# A nanobody against an HD/PDEase domain protein

The surface this nanobody covers is a patch of helices and adjoining loops on an HD/PDEase domain-containing protein from a marine sediment metagenome. All the complexes here are computer models, and the binding outcomes are predictions drawn from them, not measurements.

Target: MTEGLYKGNPYWIETYIGKRTAVQELTEEDVDIRDIAHSLSLQCRFIGHCREMYTVAEHSLWVCRIVGTMKWSGIDTDYYRKTCLAALLHDAAEAYIGDIARPIKYAFPDIREVEQVALGLILKKYGAIPADWLLIKKADNIMLATEAKLLMKDAGKGWNLPEPALSITDLHQWGTFKDTEQAYLTVFKNFYKLSLHKD

Starting nanobody: EVQLAESGGGLVEPGGSLRLSCAASGRISDDDVLGWGRQAPGKQRELVATIFGGGITIYVDSVKGRFTISRDNAKNTVYLQMNSLKPEDTAVYYCNALYLLPNGEYAFSWGQGTQVTVSS

Here is the predicted structure of the unmutated complex.
Amino acid sequence: MTEGLYKGNPYWIETYIGKRTAVQELTEEDVDIRDIAHSLSLQCRFIGHCREMYTVAEHSLWVCRIVGTMKWSGIDTDYYRKTCLAALLHDAAEAYIGDIARPIKYAFPDIREVEQVALGLILKKYGAIPADWLLIKKADNIMLATEAKLLMKDAGKGWNLPEPALSITDLHQWGTFKDTEQAYLTVFKNFYKLSLHKD
Amino acid sequence: EVQLAESGGGLVEPGGSLRLSCAASGRISDDDVLGWGRQAPGKQRELVATIFGGGITIYVDSVKGRFTISRDNAKNTVYLQMNSLKPEDTAVYYCNALYLLPNGEYAFSWGQGTQVTVSS
């Protein structure tokens, strides 16, 4: 817990790069991709109940890669790039609020609202709008099925998942958490740069 | 499932060039996301170059400007042109693909690898 006020807020956190940030009143100046990549590379999915360490950053890299493989007939290159960038960033608000389980978010709907506002602000800051959120959601569900199959005790039995899993045996493609953080930044830099120049 | 086979590795002096090829057993679609990774002795495998559908290419900083990934879908082949090679580029290089199976599921596959050694 931190103390004192920041921008009139009684509660704030210190981020990885040392910024004071009031999460419930996040601004564009508070958002930094270095904080996002670092935080997500150290956050385990499923509140750590998966059988091995698997980070939000790894998940985000997979979702981006799957979105990039989807059928894009009739879509211009800029929309494709922005959608891939949005896919990478789709859980970026978790760098500020944490990877909170769905039952908790449903019990406390203000958390979902804060998360949605934070995500919208992050996407706007990095030019990942407009994007095809139907494709991103599909890719996210593919990864949920894959992660459940490979990482959860009962392989997602009874979860009623809307998409089939990837055909894959090992989710760890980027190395250590440091390597994953760097991979996240590398993918971000390439899509962010291209997205800005094509608008 | 697509089978991937790399070739073109070898011994090269610093500053030299190599072109790696990766032949795929099945047809490569324009939508497939293709890439190259490498594994140096005592290190984990890292992705170094990726080519997305739509032609977007992504490189790790250590190879950017020196390596070029390309694809020839008619030949079911992915290439990695490596210029200005350095000793730290010494590794086994693996190609990879993320693709759609006929049953509607997605799959991710690695090749068998080809050795690249950069030494004077």

Numbering runs sequentially along each chain, not by an antibody scheme. The binder's CDR1 lies over target residues Arg65, Gly68, Thr69 and Lys71, while CDR2 reaches Tyr80 and the helix carrying Val187 and Phe191. CDR3 extends from target Trp62 and Thr69 to the loop around Ser167. Each trial mutates the best design so far, the working design, and is compared with it.

## 1. Leu34→Asn/Phe108→Leu

Carrying Leu34→Asn/Phe108→Leu, the binder is predicted to bind worse than the working design. In CDR1, Leu34 has no steady contact, and Asn only grazes target Arg65. In CDR3, Leu108 keeps the phenylalanine's packing on target Trp62 and Ile168 but loses Gln173 and the backbone hydrogen bond with Ser167. Binder Trp110 also loses its hydrogen bond to target Gln173. A loosened CDR3 could explain the result, but neither mutation is isolated, and neither is kept.

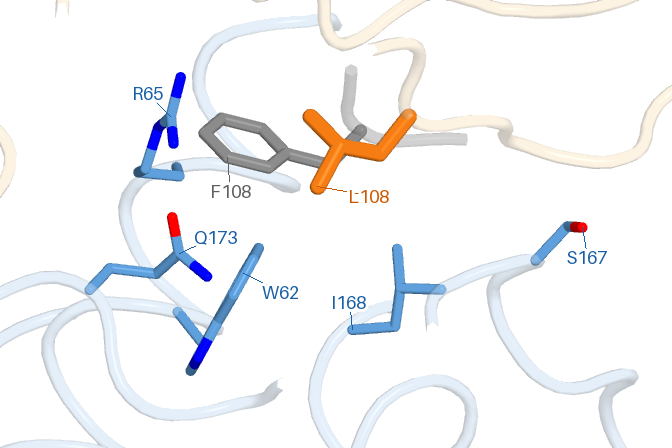
Phe108→Leu beside target Trp62, Ser167, Ile168 and Gln173, with the old side chain gray, the new one orange and the target blue. Each close-up shows one of several predicted models, with close polar atoms joined by dashes; some don't hold up in repeat predictions, and the text doesn't count them.

## 2. Ile56→Tyr

The Ile56→Tyr variant shows essentially unchanged predicted binding. Either side chain at this CDR2 position packs against target Tyr80, Arg81 and Phe191. There seems to be room for a ring, but it finds no new partner, and Ile stays.

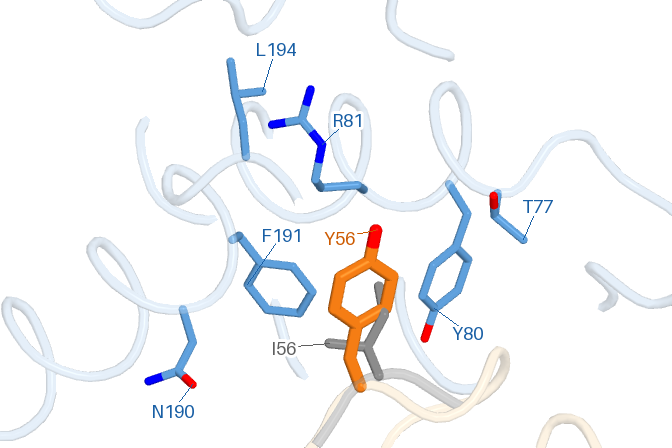
Ile56→Tyr beside target Tyr80, Arg81 and Phe191.

## 3. Gly53→Glu

If Gly53→Glu is made, binding is predicted to be far poorer. The backbone of this CDR2 glycine hydrogen-bonds to target Tyr80, whereas the variant cannot be placed reliably on the target. Glycine allows close approach and unusual backbone angles, and a charged side chain may deny the loop both. Gly stays.

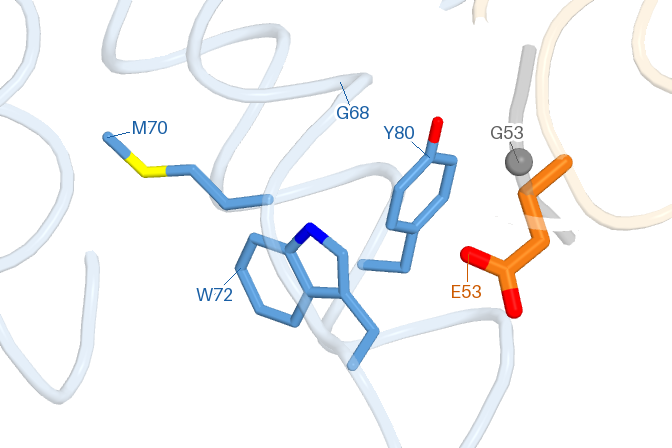
Gly53→Glu near target Gly68, Met70, Trp72 and Tyr80.

## 4. Phe52→Pro

In terms of predicted binding, Phe52→Pro is a large step backward. The CDR2 ring rests on target Gly68, Tyr80 and Phe191, and with proline the model finds no convincing complex. Proline probably leaves that space unfilled and may distort the loop as well. It is discarded.

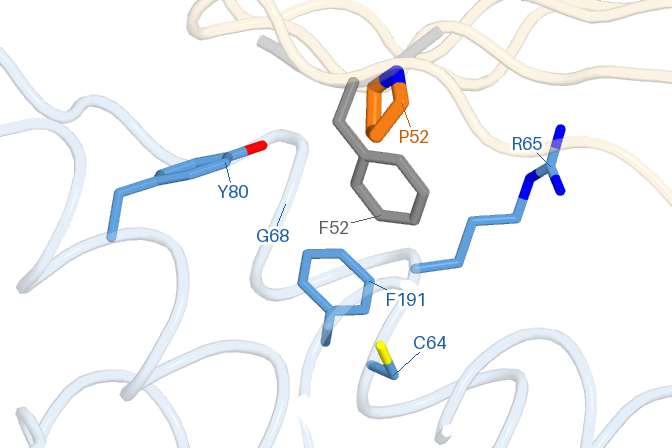
Phe52→Pro overlaid on the earlier pose, near target Gly68, Tyr80 and Phe191.

## 5. Ile56→Met/Leu98→Lys

Carrying Ile56→Met/Leu98→Lys, the binder is expected to bind far worse, and its placement is uncertain. Ile56 normally meets target Tyr80, Arg81 and Phe191, while Leu98 in CDR3 nestles against Arg65, Ile66 and Thr69. Since position 56 accepts tyrosine, I suspect the lysine, which would bring positive charge into a packed site beside an arginine. The pair cannot prove that, and both are dropped.

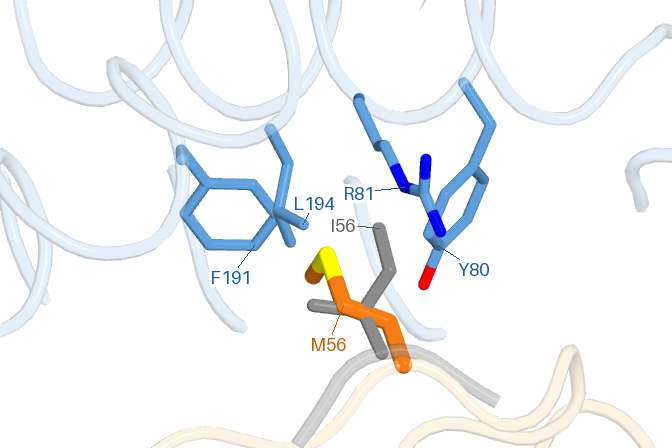
Ile56→Met overlaid on the earlier pose, near target Tyr80, Arg81 and Phe191.

## 6. Asn103→Ser

The Asn103→Ser variant shows about the same predicted binding. Neither residue at this CDR3 position makes lasting contact with the target, so exchanging small polar side chains plausibly matters little. The working design keeps Asn.

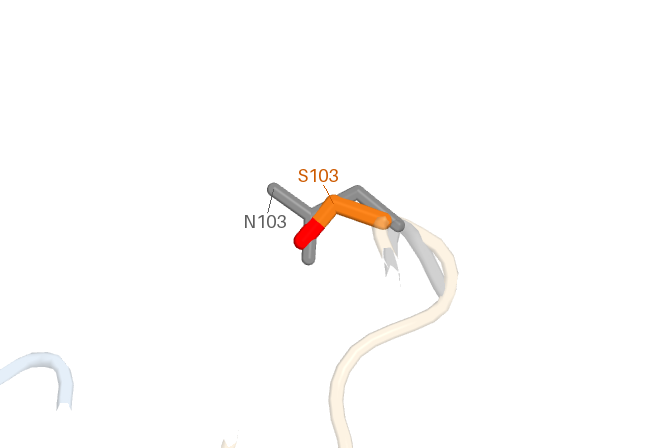
Asn103→Ser, with no target residue close enough to draw.

## 7. Ile58→Leu/Leu98→Glu

If Ile58→Leu/Leu98→Glu is made, modelled binding is much poorer, with no dependable pose. Ile58 in CDR2 sits on target Val187, Asn190 and Phe191, and leucine keeps its hydrophobicity while changing its shape. Glu98 might seem to complement target Arg65, but burying a carboxylate against Ile66 would be costly. Either mutation could contribute, and neither is kept.

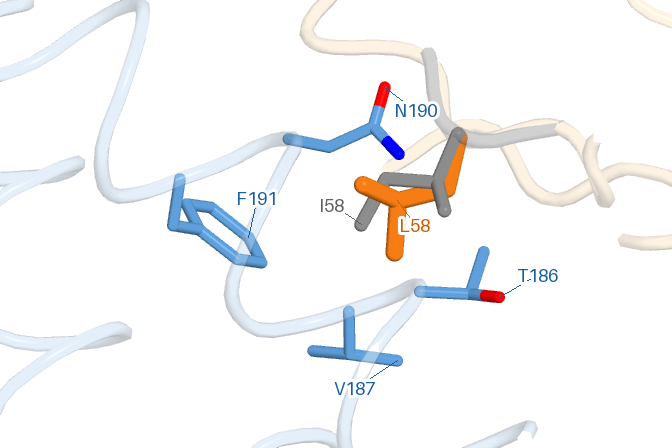
Ile58→Leu overlaid on the earlier pose, near target Val187, Asn190 and Phe191.

## 8. Ile58→Gly/Glu105→Asp

For predicted binding, Ile58→Gly/Glu105→Asp is a major setback, and no trustworthy complex emerges. Glycine removes the side chain covering target Val187, Asn190 and Phe191. Aspartate shortens a CDR3 residue that leans on target Pro164, while preserving its charge. Lost hydrophobic packing seems the likelier cause, though the effects are not separated. Both are dropped.

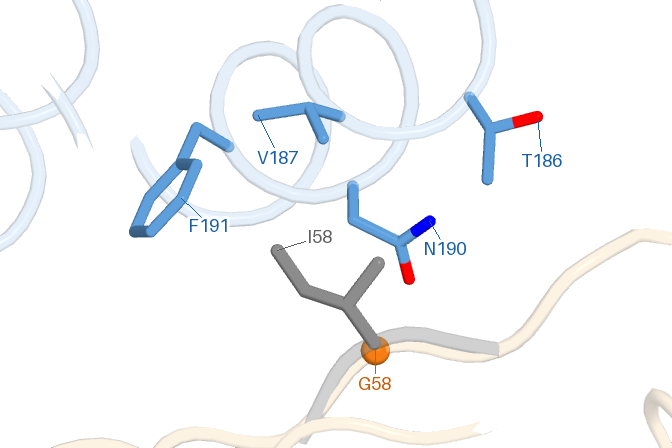
Ile58→Gly overlaid on the earlier pose, near target Val187, Asn190 and Phe191.

## 9. Phe52→Tyr/Leu101→Arg

Carrying Phe52→Tyr/Leu101→Arg, the binder is predicted to bind better. Tyr52 retains the ring's contacts with target Gly68, Tyr80 and Phe191 and also reaches Arg65. In CDR3, Leu101 merely brushes target Ser167, whereas the longer, polar arginine hydrogen-bonds to it. Binder Asp61 also gains a hydrogen bond to target Gln182. Both mutations appear to extend the interface without disturbing its core, so the credit cannot be divided. This becomes the working design.

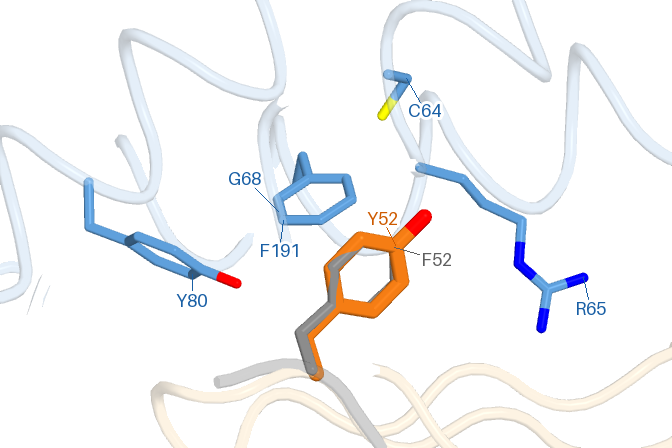
Phe52→Tyr among target Arg65, Gly68, Tyr80 and Phe191.

## 10. Asp31→Ser

The Asp31→Ser variant shows better predicted binding. In CDR1, Asp31 rests against target Lys71, while serine instead hydrogen-bonds to the backbone of Thr69. Giving up an acid beside a lysine looks unpromising, but a small hydroxyl group may suit this helix end better and costs less to remove from water. Ser31 joins the working design.

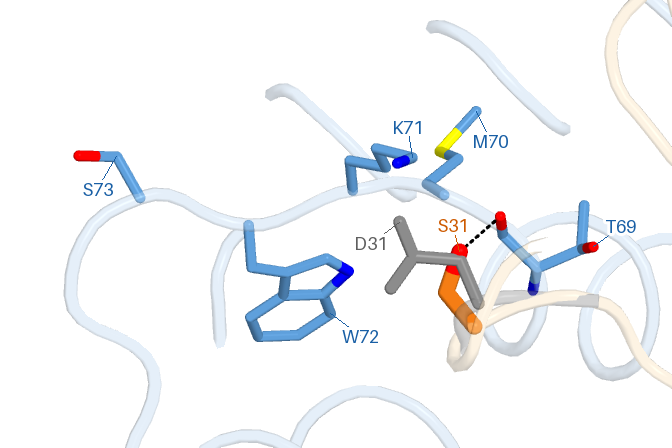
Asp31→Ser near target Thr69, Met70 and Lys71.

## 11. Glu105→Thr/Phe108→Trp

If Glu105→Thr/Phe108→Trp is made, predicted binding is comparable. Glu105 by now only skims target Ala165, and threonine packs on Pro164. Trp108 keeps the phenylalanine's contacts, including the backbone bond with target Ser167, and adds Arg65. However, the backbones of binder Val33 and Leu98 lose the hydrogen bonds they make to target Thr69 in the working design. Gains and losses may cancel, and the pair is not adopted.

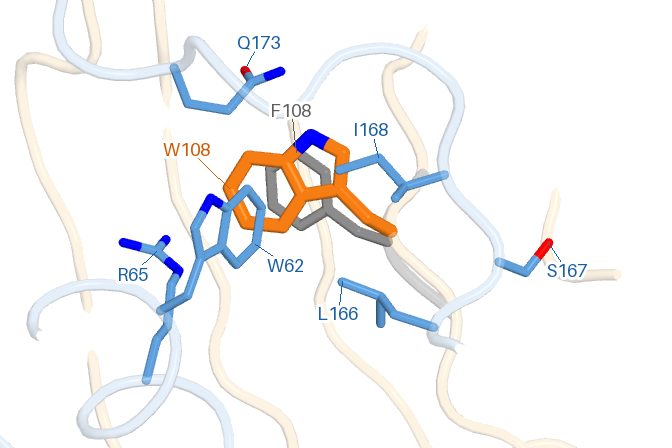
Phe108→Trp beside target Trp62, Arg65, Ile168 and Gln173.

## 12. Leu98→Tyr

In terms of predicted binding, Leu98→Tyr is a large step backward. Leucine fits against target Arg65, Ile66 and Thr69, with its backbone bonded to Thr69, while the tyrosine variant has no reliable pose. Here position 98 changes alone. Taken with the lysine and glutamate pairs, this suggests a snug hydrophobic site that suits leucine's size and shape. Leu stays.

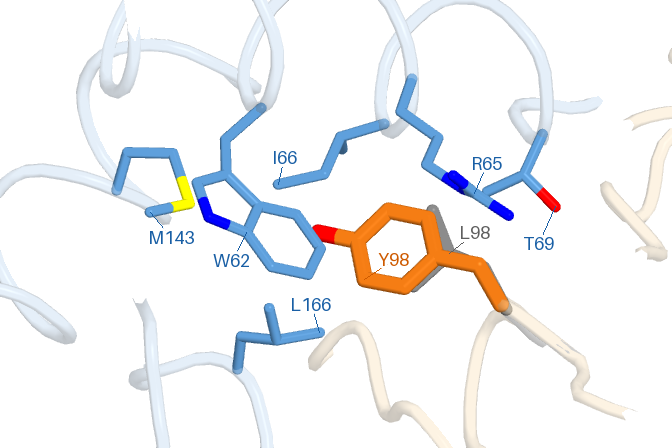
Leu98→Tyr overlaid on the earlier pose, near target Arg65, Ile66 and Thr69.

## 13. Val33→Leu/Tyr106→Ile

Carrying Val33→Leu/Tyr106→Ile, the binder is expected to bind far worse. Leu33 still covers target Arg65, Gly68 and Thr69 but loses its backbone bond to Thr69. Ile106 trades the tyrosine's packing on target Thr69 and Ile142 for Met70 and Leu166. Binder residues 106 and 108 both lose their backbone pairing with target Ser167, and binder Ser31 releases Thr69. The binder seems to shift, and new framework contacts evidently do not compensate. Either mutation could be responsible, and both are rejected.

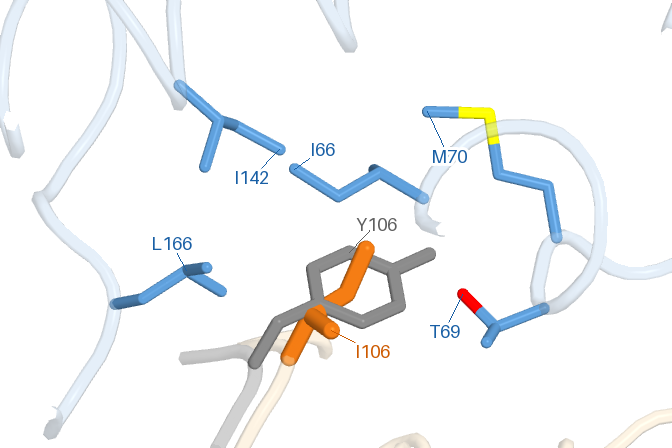
Tyr106→Ile among target Thr69, Met70, Ile142 and Leu166.

## 14. Thr50→Tyr

The Thr50→Tyr variant shows poorer predicted binding. Thr50 in CDR2 hardly reaches target Arg65, while tyrosine hydrogen-bonds to Trp174. Binder Val33 gains a backbone bond to target Arg65, and binder Leu98 loses its own to Thr69. The bulky ring may nudge the binder out of its best fit despite the new bonds. Thr stays.

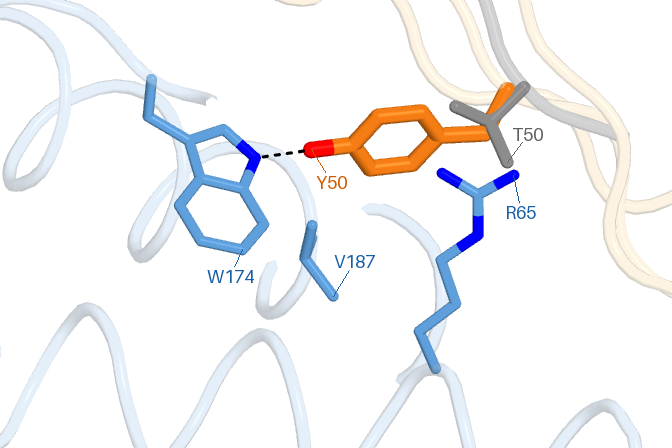
Thr50→Tyr near target Arg65, Trp174 and Val187.

## 15. Tyr99→Phe

If Tyr99→Phe is made, binding is expected to be comparable. Either ring at this CDR3 position only grazes target Thr69, so the hydroxyl seems dispensable. Binder Tyr52 picks up target Cys64, while binder Val33 and Leu98 lose their backbone bonds to Thr69, which suggests those bonds are not decisive by themselves. The mutation is not adopted.

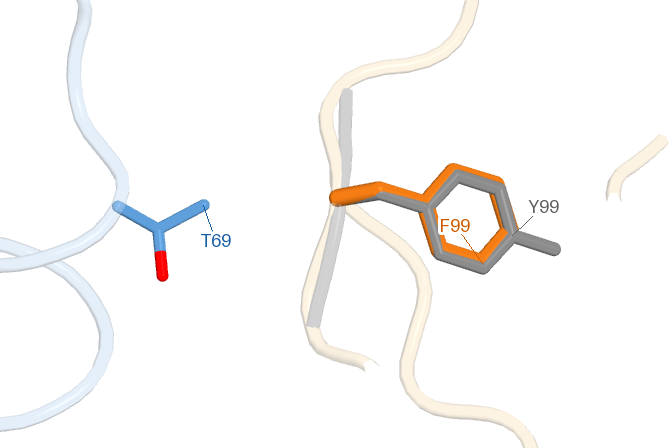
Tyr99→Phe beside target Thr69.

## 16. Phe108→Ser

For predicted binding, Phe108→Ser is neither a gain nor a loss. Serine gives up target Gln173 but still touches Trp62 and Ile168 and keeps the backbone bond with Ser167. Binder Val33 also loses some contact. Tryptophan kept that Ser167 bond too, whereas the leucine variant lost it, so the backbone may matter more here than side-chain size. Phe stays.

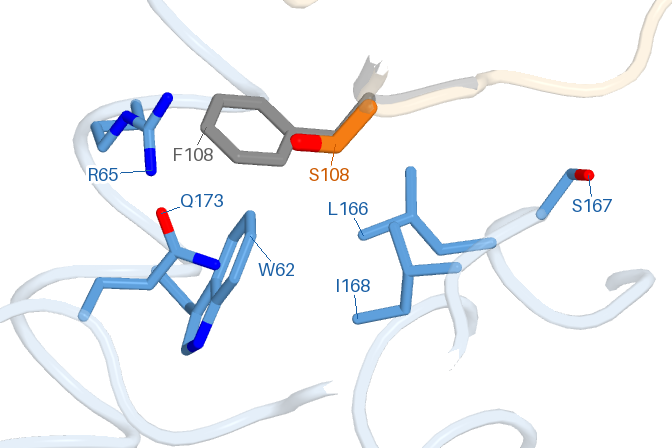
Phe108→Ser near target Trp62, Ser167, Ile168 and Gln173.

## 17. Leu98→Ala/Phe108→Arg

Carrying Leu98→Ala/Phe108→Arg, the binder is predicted to bind far worse, and the model cannot settle on a complex. Alanine would leave a gap against target Arg65, Ile66 and Thr69, while arginine would put charge where the ring meets Trp62 and Ile168. Earlier trials cast more suspicion on position 98, but Arg108 is untested alone. Neither is kept.

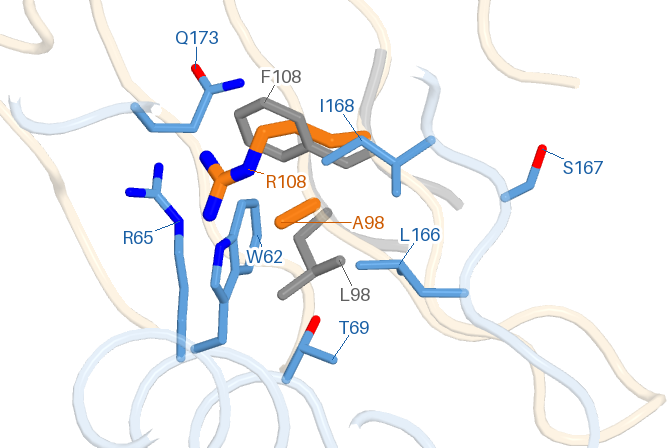
Leu98→Ala/Phe108→Arg overlaid on the earlier pose, near target Trp62, Arg65, Thr69 and Ile168.

## What the target wants

The best design comes from trial 10 and carries Asp31→Ser/Phe52→Tyr/Leu101→Arg. Its interface is modelled with confidence, and it is predicted to bind far better than the starting nanobody.

Final nanobody: EVQLAESGGGLVEPGGSLRLSCAASGRISDSDVLGWGRQAPGKQRELVATIYGGGITIYVDSVKGRFTISRDNAKNTVYLQMNSLKPEDTAVYYCNALYLRPNGEYAFSWGQGTQVTVSS

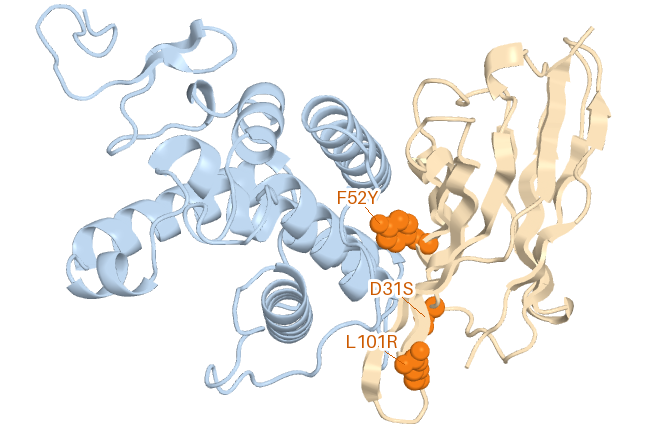
The final complex, with the target pale blue, the binder pale orange and side chains that differ from the start as orange spheres.

The predictions favor close hydrophobic packing on the target helix bearing Arg65 and Thr69, supplied by binder Val33 and especially Leu98, with Asn96 hydrogen-bonding to Arg65. In CDR2 they favor an aromatic ring at 52, glycine at 53 and hydrophobic cover from 56 and 58 over target Tyr80, Val187 and Phe191. The evidence for Val33 and Ile58 comes only from paired mutations, as does that for Tyr106.

In CDR3, the models favor keeping the backbones of Tyr106 and residue 108 paired with target Ser167. Around this core they favor polar side chains that reach a partner: Ser31 for the backbone of target Thr69, and Arg101, introduced together with Tyr52, for Ser167. Binder positions 56, 99, 103 and 108 tolerate some change without predicted gain.

The predictions argue against replacing binder Leu98, putting proline at 52 or glutamate at 53, and adding bulk at 50, where even a new hydrogen bond comes with poorer modelled binding.